# Shaping a minibinder for a ModE-like protein

Our target is a protein from Ureibacillus chungkukjangi annotated as a molybdate transport repressor ModE-like protein, or possibly one domain of it. The site spans several helices and the loops beside them, and it mixes hydrophobic, polar and charged side chains.

Here is the target: MEQFDLFDLISERHGTIRRILEEKWNEMSDISISNSEWYIMSKVNNHQPTISMIAKNVQISRQAAHKVIKKLEAKGLVELVPGSNNRDKCIQLTDLGQICIDKYIVLKKDIEKKISENVEIQQLKAILKSDWGI

And here is our starting minibinder, 72 residues long: GRARRLVERLIEKYPGNNFDAFSLDMVRDLADLFDDDDDDSEESRDALIQDIKNHLPGLSYDIIKAVWDELQ

Folding the sequences together gives this model.
């Protein structure tokens, strides 16, 4: 494909950044965390949501949210605490989970800094945030 | 597993839907979690199909269910 359309360019850059993040994370930690697990951990951070709130925010079934939360709990990244209703558990990051989130934020900033050596990153962000009319 | 094969088959059969990378990562992770759980109840399967439908737009529940049944 000699010419890439806009969708292909965005998709390829997103995939590249994601792979770099995953690679760098694996170099600094033995804890394997998938992209969807990172996303859910970001929703838990500073919020203590119920499983139902996670399911709604991430747009997955409560059963799927429960499975992801159980996997994160087994990794020591989150813990379940009783809510005011015993049918719904609240989720919070453990100390290890908080450390992981903090390190991931630093990794993302480092990648942005590297990109900024060759790209006007603030201008790119402004373009991406603009109203594309779609 | 069967759930992961379902997701990959849907991507193959409907390339014109241009599913975005985040949605694909989500449904692939959910499918792998389904396959790991060994819960093959109808309730668990229906939840998986609904999750796929919610994240891969342009596919109906019946289309996804039909492809799931083919993979048996």
């Amino acid at each position: 494909m000699e010419q890439f359309d806009l969708f292909d360019l965005i998709s390829e850059r997103h995939g590249t950044i994601r792979r770099i993040l995953e690679e760098k994370w694996n170099e600094m930690s033995d804890i394997s965390i998938s992209n969807s697990e990172w996303y859910i951990m970001s929703k838990v951070n500073n919020h203590q949501p119920t499983i139902s709130m996670i399911a709604k925010n991430v747009q997955i079934s409560r059963q799927a949210a429960h499975k992801v939360i159980k996997k994160l709990e087994a990794k020591g990244l989150v813990e379940l605490v009783p809510g005011s209703n015993n049918r719904d558990k609240c989720i919070q990051l453990t100390d290890l989970g908080q450390i992981c989130i903090d390190k991931y934020i630093v990794l993302k900033k480092d990648i942005e800094k590297k990109i900024s050596e060759n790209v006007e990153i603030q201008q790119l962000k402004a373009i991406l945030k603009s109203d594309w009319g779609i | 597993g069967r759930a992961r094969r379902l997701v990959e088959r849907l991507i193959e059969k409907y390339p014109g839907n241009n599913f975005d990378a985040f949605s694909l990562d989500m449904v692939r992770d959910l499918a792998d979690l389904f396959d790991d759980d060994d819960d093959d109840s109808e309730e668990s399967r229906d939840a998986l199909i609904q999750d796929i439908k919610n994240h891969l737009p342009g596919l109906s529940y019946d289309i996804i269910k039909a492809v799931w049944d083919e993979l048996q």

The binder begins with its second helix lying across the site, from the target's R18 and Y39 to its V68 and K71. Its third helix meets the target loop formed by Q59, I60 and S61.

Every structure and outcome here is computed, so each verdict reflects a prediction and nothing has been measured at the bench. Each design makes one or more swaps in the current lead, the best design so far, and is compared with it.

1. We begin with A21V in the binder's second helix, where the alanine just grazes the target's H14. Predicted binding is about the same, and the starting design remains the current lead. The valine makes an equally faint contact with the target's S11, so this position probably lies too near the rim for a little extra bulk to matter.

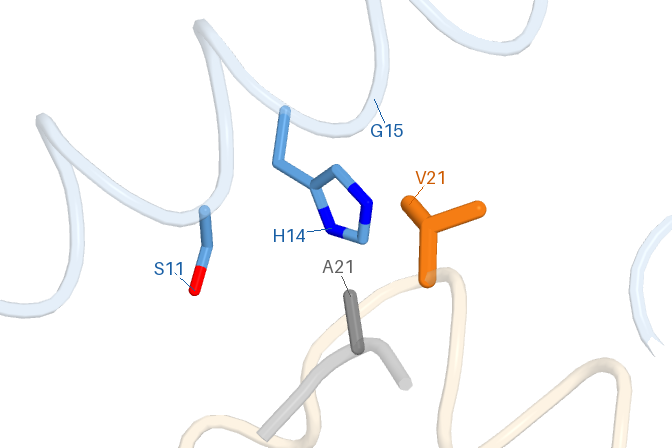
A21V near the target's S11, H14 and G15, with the old side chain in gray, the new one in orange and target residues in blue. Throughout, dashed lines are the polar contacts of just the one model drawn; the text follows the consensus of the predictions, so the two can differ.

2. This design combines A21L, L30M and F34I in the second helix. L30 rests against the target's I60, while A21 and F34 only brush its H14 and K67, respectively. There is no real change in predicted binding, and the swaps are left behind. L21 lies against the target's H14 and makes a backbone hydrogen bond to R18, M30 reaches the target's I60 and V68, and I34 has no lasting partner. Other contacts form too, including a salt bridge from binder D39 to target K67, while binder H55 leaves I60. Added contacts evidently need not add up to a better interface.

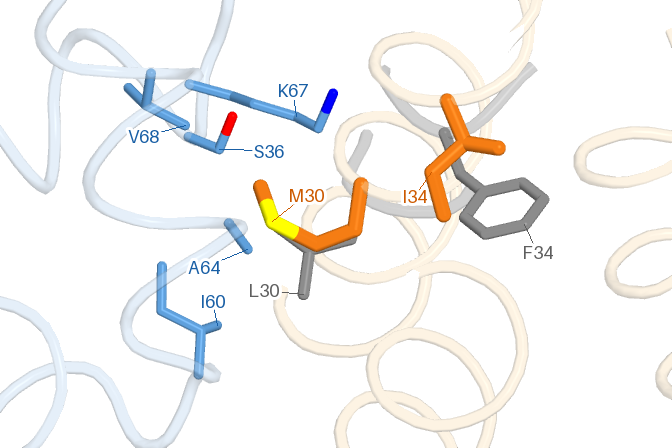
L30M and F34I, with the target's S36, I60, A64, K67 and V68.

3. Now consider L33E, A47S and D51F. L33 sits against the target's V68 and K71. In the third helix, A47 skims the target's S61 and Q63, while D51 nestles against I60 and S61, hydrogen bonding to that serine's side chain and backbone. Predicted binding is far weaker. The binder can no longer be placed reliably, so we have no new contacts to inspect. Putting a charge on a hydrophobic contact could be costly, as could removing the aspartate's hydrogen bonds, but we cannot separate the effects.

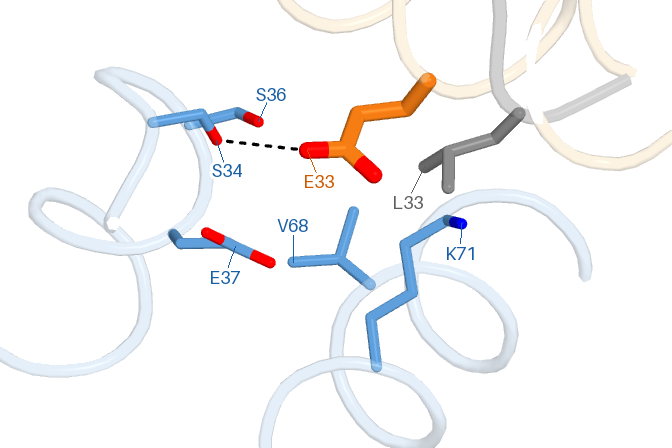
L33E, with the target's S34, S36, E37, V68 and K71.

4. The single swap N54R changes a third-helix residue in light contact with the target's Q59. Predicted binding holds level, and the current lead stays. The arginine lies along Q59, while binder D25 settles against the target's N35 and loses its salt bridge to R18. The gains and losses may cancel, or none may matter much.

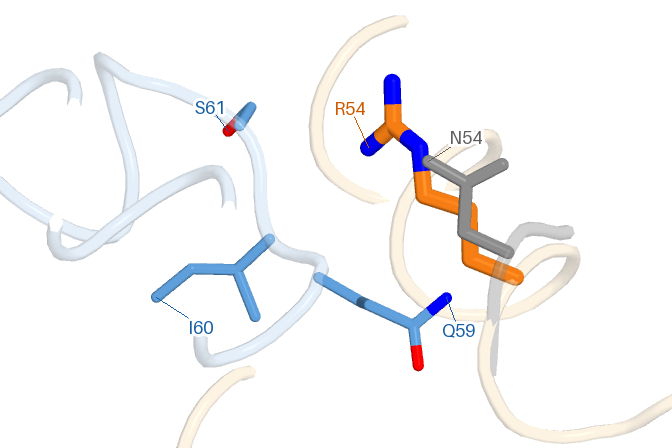
N54R beside the target's Q59, I60 and S61.

5. E43H and D51H put histidines into the third helix. E43 scarcely reaches the target's Q63, whereas D51 holds its hydrogen bonds to S61. The result is much weaker predicted binding, with no dependable model of the complex. D51H is the likelier cause, since an imidazole ring is a poor copy of a compact carboxylate, though E43H may contribute.

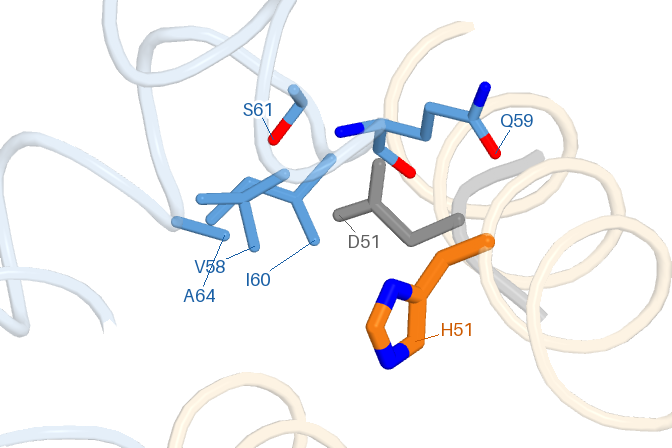
D51H among the target's V58, Q59, I60, S61 and A64.

6. Next come D25F, D39G and D51S. In the second helix, D25 forms a salt bridge with the target's R18 and a hydrogen bond with N35. D39 lies in a loop with no regular partner, and D51 grips the target's S61. Predicted binding weakens sharply, and the binder's position becomes uncertain. Serine is small and can hydrogen bond, but it may lack the reach or charge needed at position 51. Losing D25, or so much negative charge near a basic surface, could also explain the result.

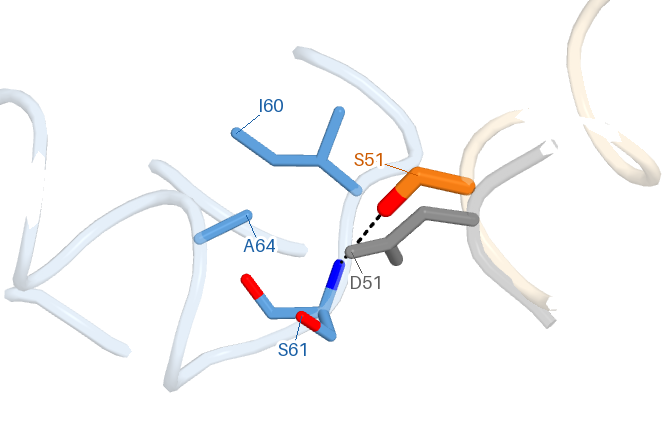
D51S, with the target's I60, S61 and A64.

7. Back in the second helix, we pair D29P with F34L. D29 hydrogen bonds to the target's S34 and S36, including the backbone of S36, and F34 grazes its K67. Here predicted binding is far weaker, and no trustworthy arrangement emerges. Proline is the natural suspect, because it cannot make those bonds and tends to disrupt a helix, but it is not tested alone.

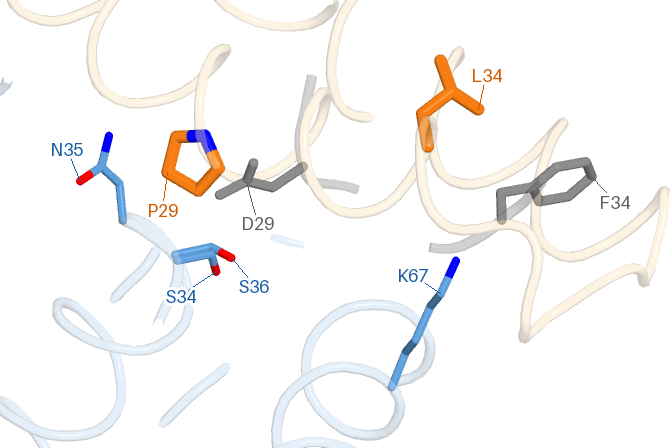
D29P and F34L, with the target's S34, N35, S36 and K67.

8. Still working from the starting design, we try L30V and D39E. L30 leans on the target's I60, and D39 makes no persistent contact from its loop. Predicted binding is stronger, and this becomes the current lead, carrying both swaps. V30 meets the target's A64, while E39 stays free. Binder L33 gains contact with the target's K67, although binder D25 loses R18 and binder H55 loses I60. A shorter side chain may let the helix settle differently, or the glutamate may act through longer-range electrostatics, so neither swap can claim the credit.

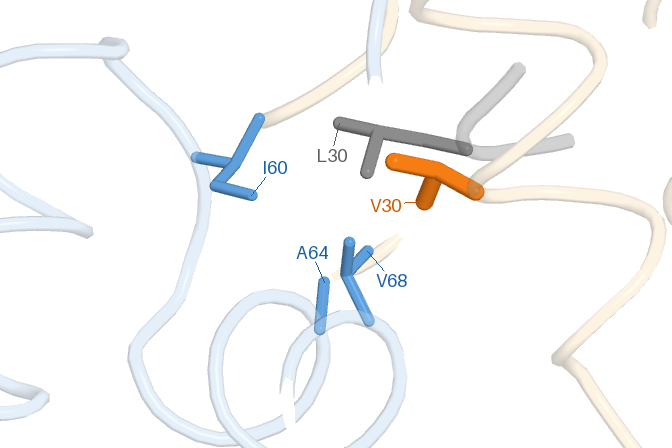
L30V facing the target's I60, A64 and V68.

9. This design brings together D38F and D51H. In the current lead, the loop residue D38 forms a salt bridge with the target's K67, and D51 still bonds to S61. We get much weaker predicted binding and no reliable placement. Both swaps remove a carboxylate that has a partner. Since D51H also appears in design 5 with a different companion, suspicion of it grows.

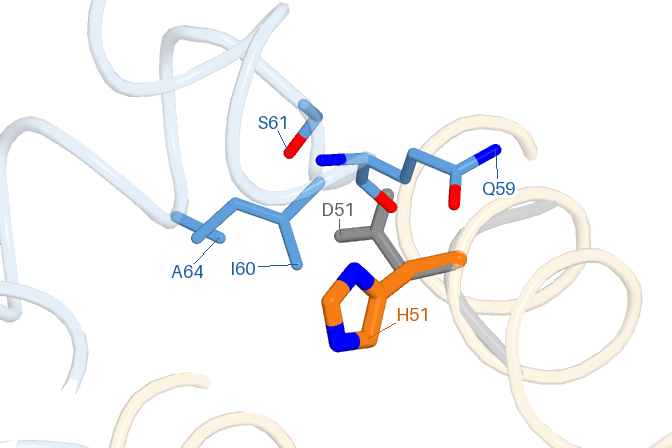
D51H laid onto the earlier design's pose, near the target's Q59, I60, S61 and A64.

10. Take F22W, V30L and D51L together. F22, in the second helix, fits against the target's H14, R18 and Y39. V30 touches the target's A64, and D51 sits at its I60 and S61. Predicted binding comes out far weaker, with a complex too uncertain to read. Leucine resembles aspartate in shape but offers no side-chain hydrogen bonds, which suggests that shape alone is insufficient here. The larger tryptophan could also crowd its neighbors.

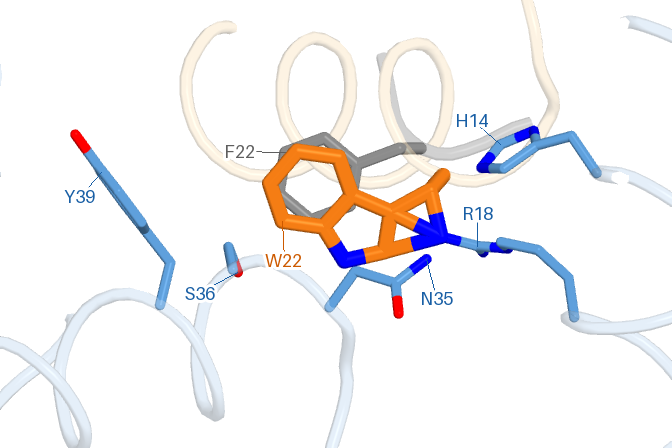
F22W, with the target's H14, R18, N35, S36 and Y39.

11. D25G and F34D both fall in the second helix. D25 now rests on the target's N35 and hydrogen bonds to it, while F34 lightly touches K67. The pair makes predicted binding much weaker, leaving the binder without a convincing position. Glycine removes the bonding side chain and may loosen the helix. Aspartate at position 34 replaces a hydrophobic ring that might support the binder's own fold.

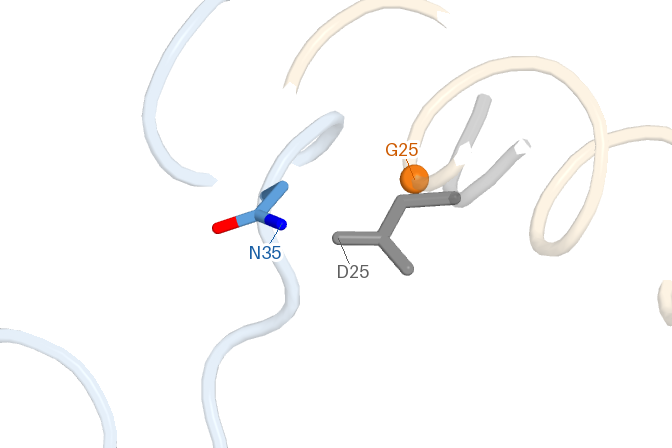
D25G beside the target's N35.

12. H55W is a lone swap in the third helix. The histidine lies against the target's Q59 and hydrogen bonds to the backbone of V58 and Q59. Predicted binding strengthens, and W55 joins the current lead. The tryptophan preserves those backbone bonds and presses against the target's Y39 and V58. The likely advantage is that its ring retains an NH donor while offering more hydrophobic surface.

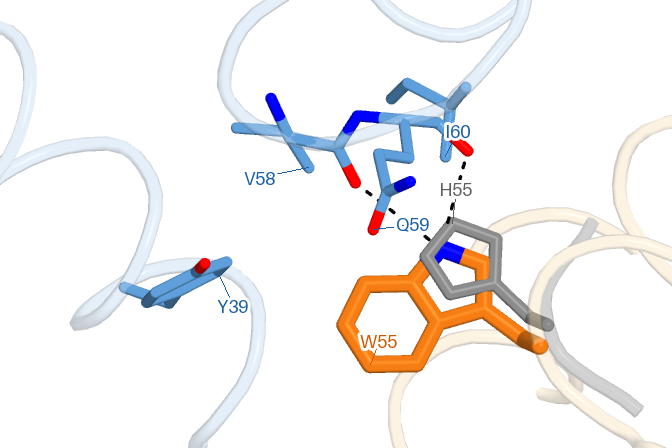
H55W, with the target's Y39, V58, Q59 and I60.

13. E42D shortens a third-helix side chain that has no consistent contact with the target. Predicted binding is essentially unchanged, so we keep E42. The aspartate finds no partner either, and binder M26 slips off the target's I60 at no apparent cost. Preserving the charge away from the interface probably changes little that the target can sense.

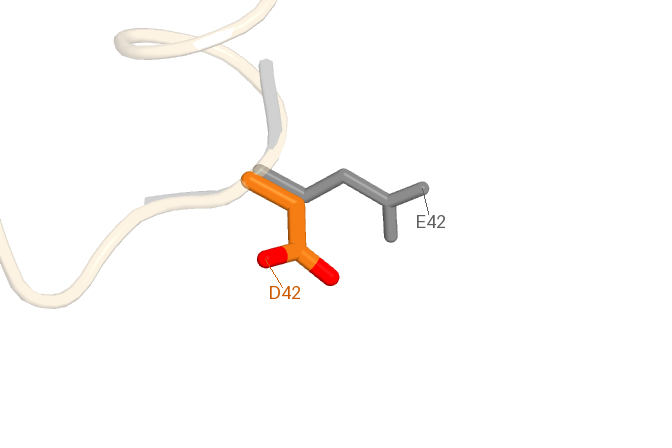
E42D, with no target residue close enough to be drawn.

14. What about D25H alone? The aspartate contacts and hydrogen bonds to the target's N35, but it also lies near the like charge of the target's E22. Predicted binding is weaker, and D25 stays. The histidine only brushes N35, binder F22 loses touch with that residue, and binder M26 leaves the target's V58 and I60. Contacts gained by binder D29, L33 and F34 do not compensate. The hydrogen bond and the fit around it seem to outweigh any relief from repulsion.

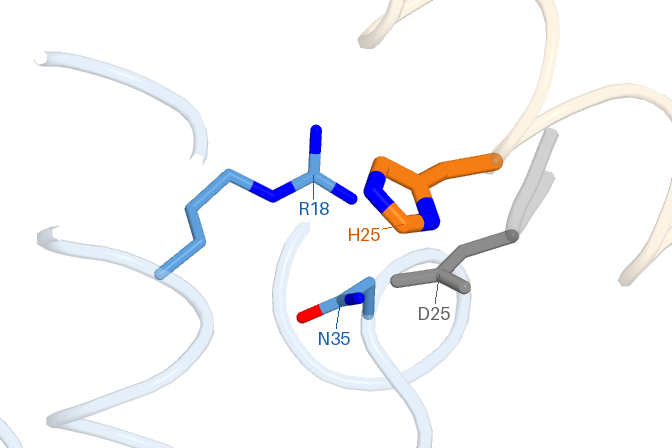
D25H near the target's R18 and N35.

15. A47I enlarges a third-helix alanine that just reaches the target's S61. This makes predicted binding far weaker, and the swap is dropped. The isoleucine lies against the target's Q63, and binder W55 gains contact with I60, but binder D38 and S44 lose their hydrogen bonds to Q63. The branched side chain probably intrudes on space that this polar arrangement needs.

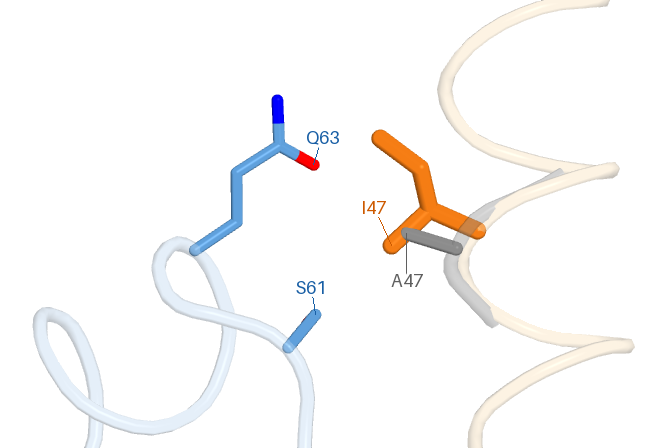
A47I, with the target's S61 and Q63.

16. Here we combine A3Y, P15A and V30L. A3 and P15 belong to the first helix and have no stable target contact, while V30 sits against the target's A64. Predicted binding is stronger, and all three swaps enter the current lead. Y3 and A15 remain off the interface, and L30 only skims the target's I60, A64 and V68. Binder L33 gains the target's K71, and binder F34 gains Q63 and A64, while binder D25 and M26 give up some packing. These contacts do not clearly explain the gain. Replacing proline might steady the first helix, but no swap is isolated.

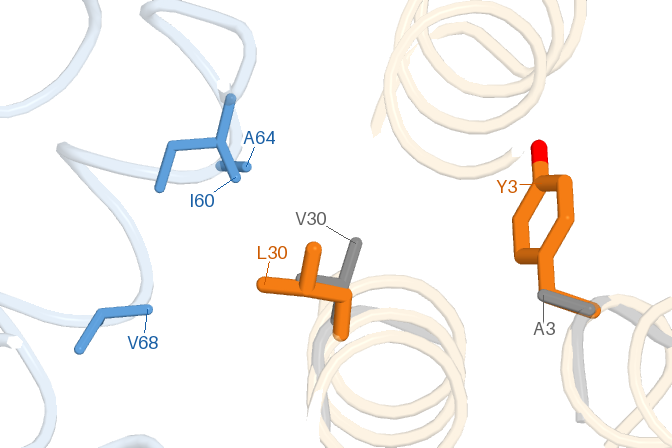
V30L and A3Y, with the target's I60, A64 and V68.

Design 16 is the best overall, with a confidently modelled interface and far stronger predicted binding than the start. It carries A3Y, P15A, D39E and H55W, and position 30 has returned to leucine.

Here is its sequence: GRYRRLVERLIEKYAGNNFDAFSLDMVRDLADLFDDDDEDSEESRDALIQDIKNWLPGLSYDIIKAVWDELQ

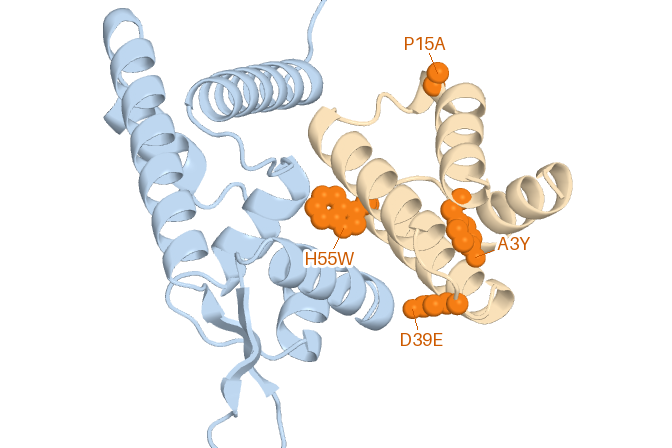
The whole final complex, with the target in pale blue, the binder in pale orange and side chains that differ from the start as orange spheres.

So what does this target want? The predictions favor short acidic side chains at its polar spots: binder D25 at target N35, D29 at target S34 and S36, and D51 at target S61. Only D25 is tested alone, and its salt bridge to R18 appears dispensable. Every design that replaces D51 has far weaker predicted binding, though always alongside other swaps.

Around these anchors, the predictions favor hydrophobic packing. Binder F22 and M26 gather around the target's Y39, while L33 and F34 cover the target helix from Q63 to K71. The clearest gain comes from tryptophan at position 55, which adds contact with the target's Y39 and V58 while keeping its bonds to the target backbone. Position 30 accommodates valine or leucine, and the swaps tried at positions 21, 42 and 54 make little difference.

The predictions argue against bulk at position 47 and against trading away the anchoring aspartates. More tentatively, they also discourage proline or glycine in the second helix and negative charge at positions 33 and 34.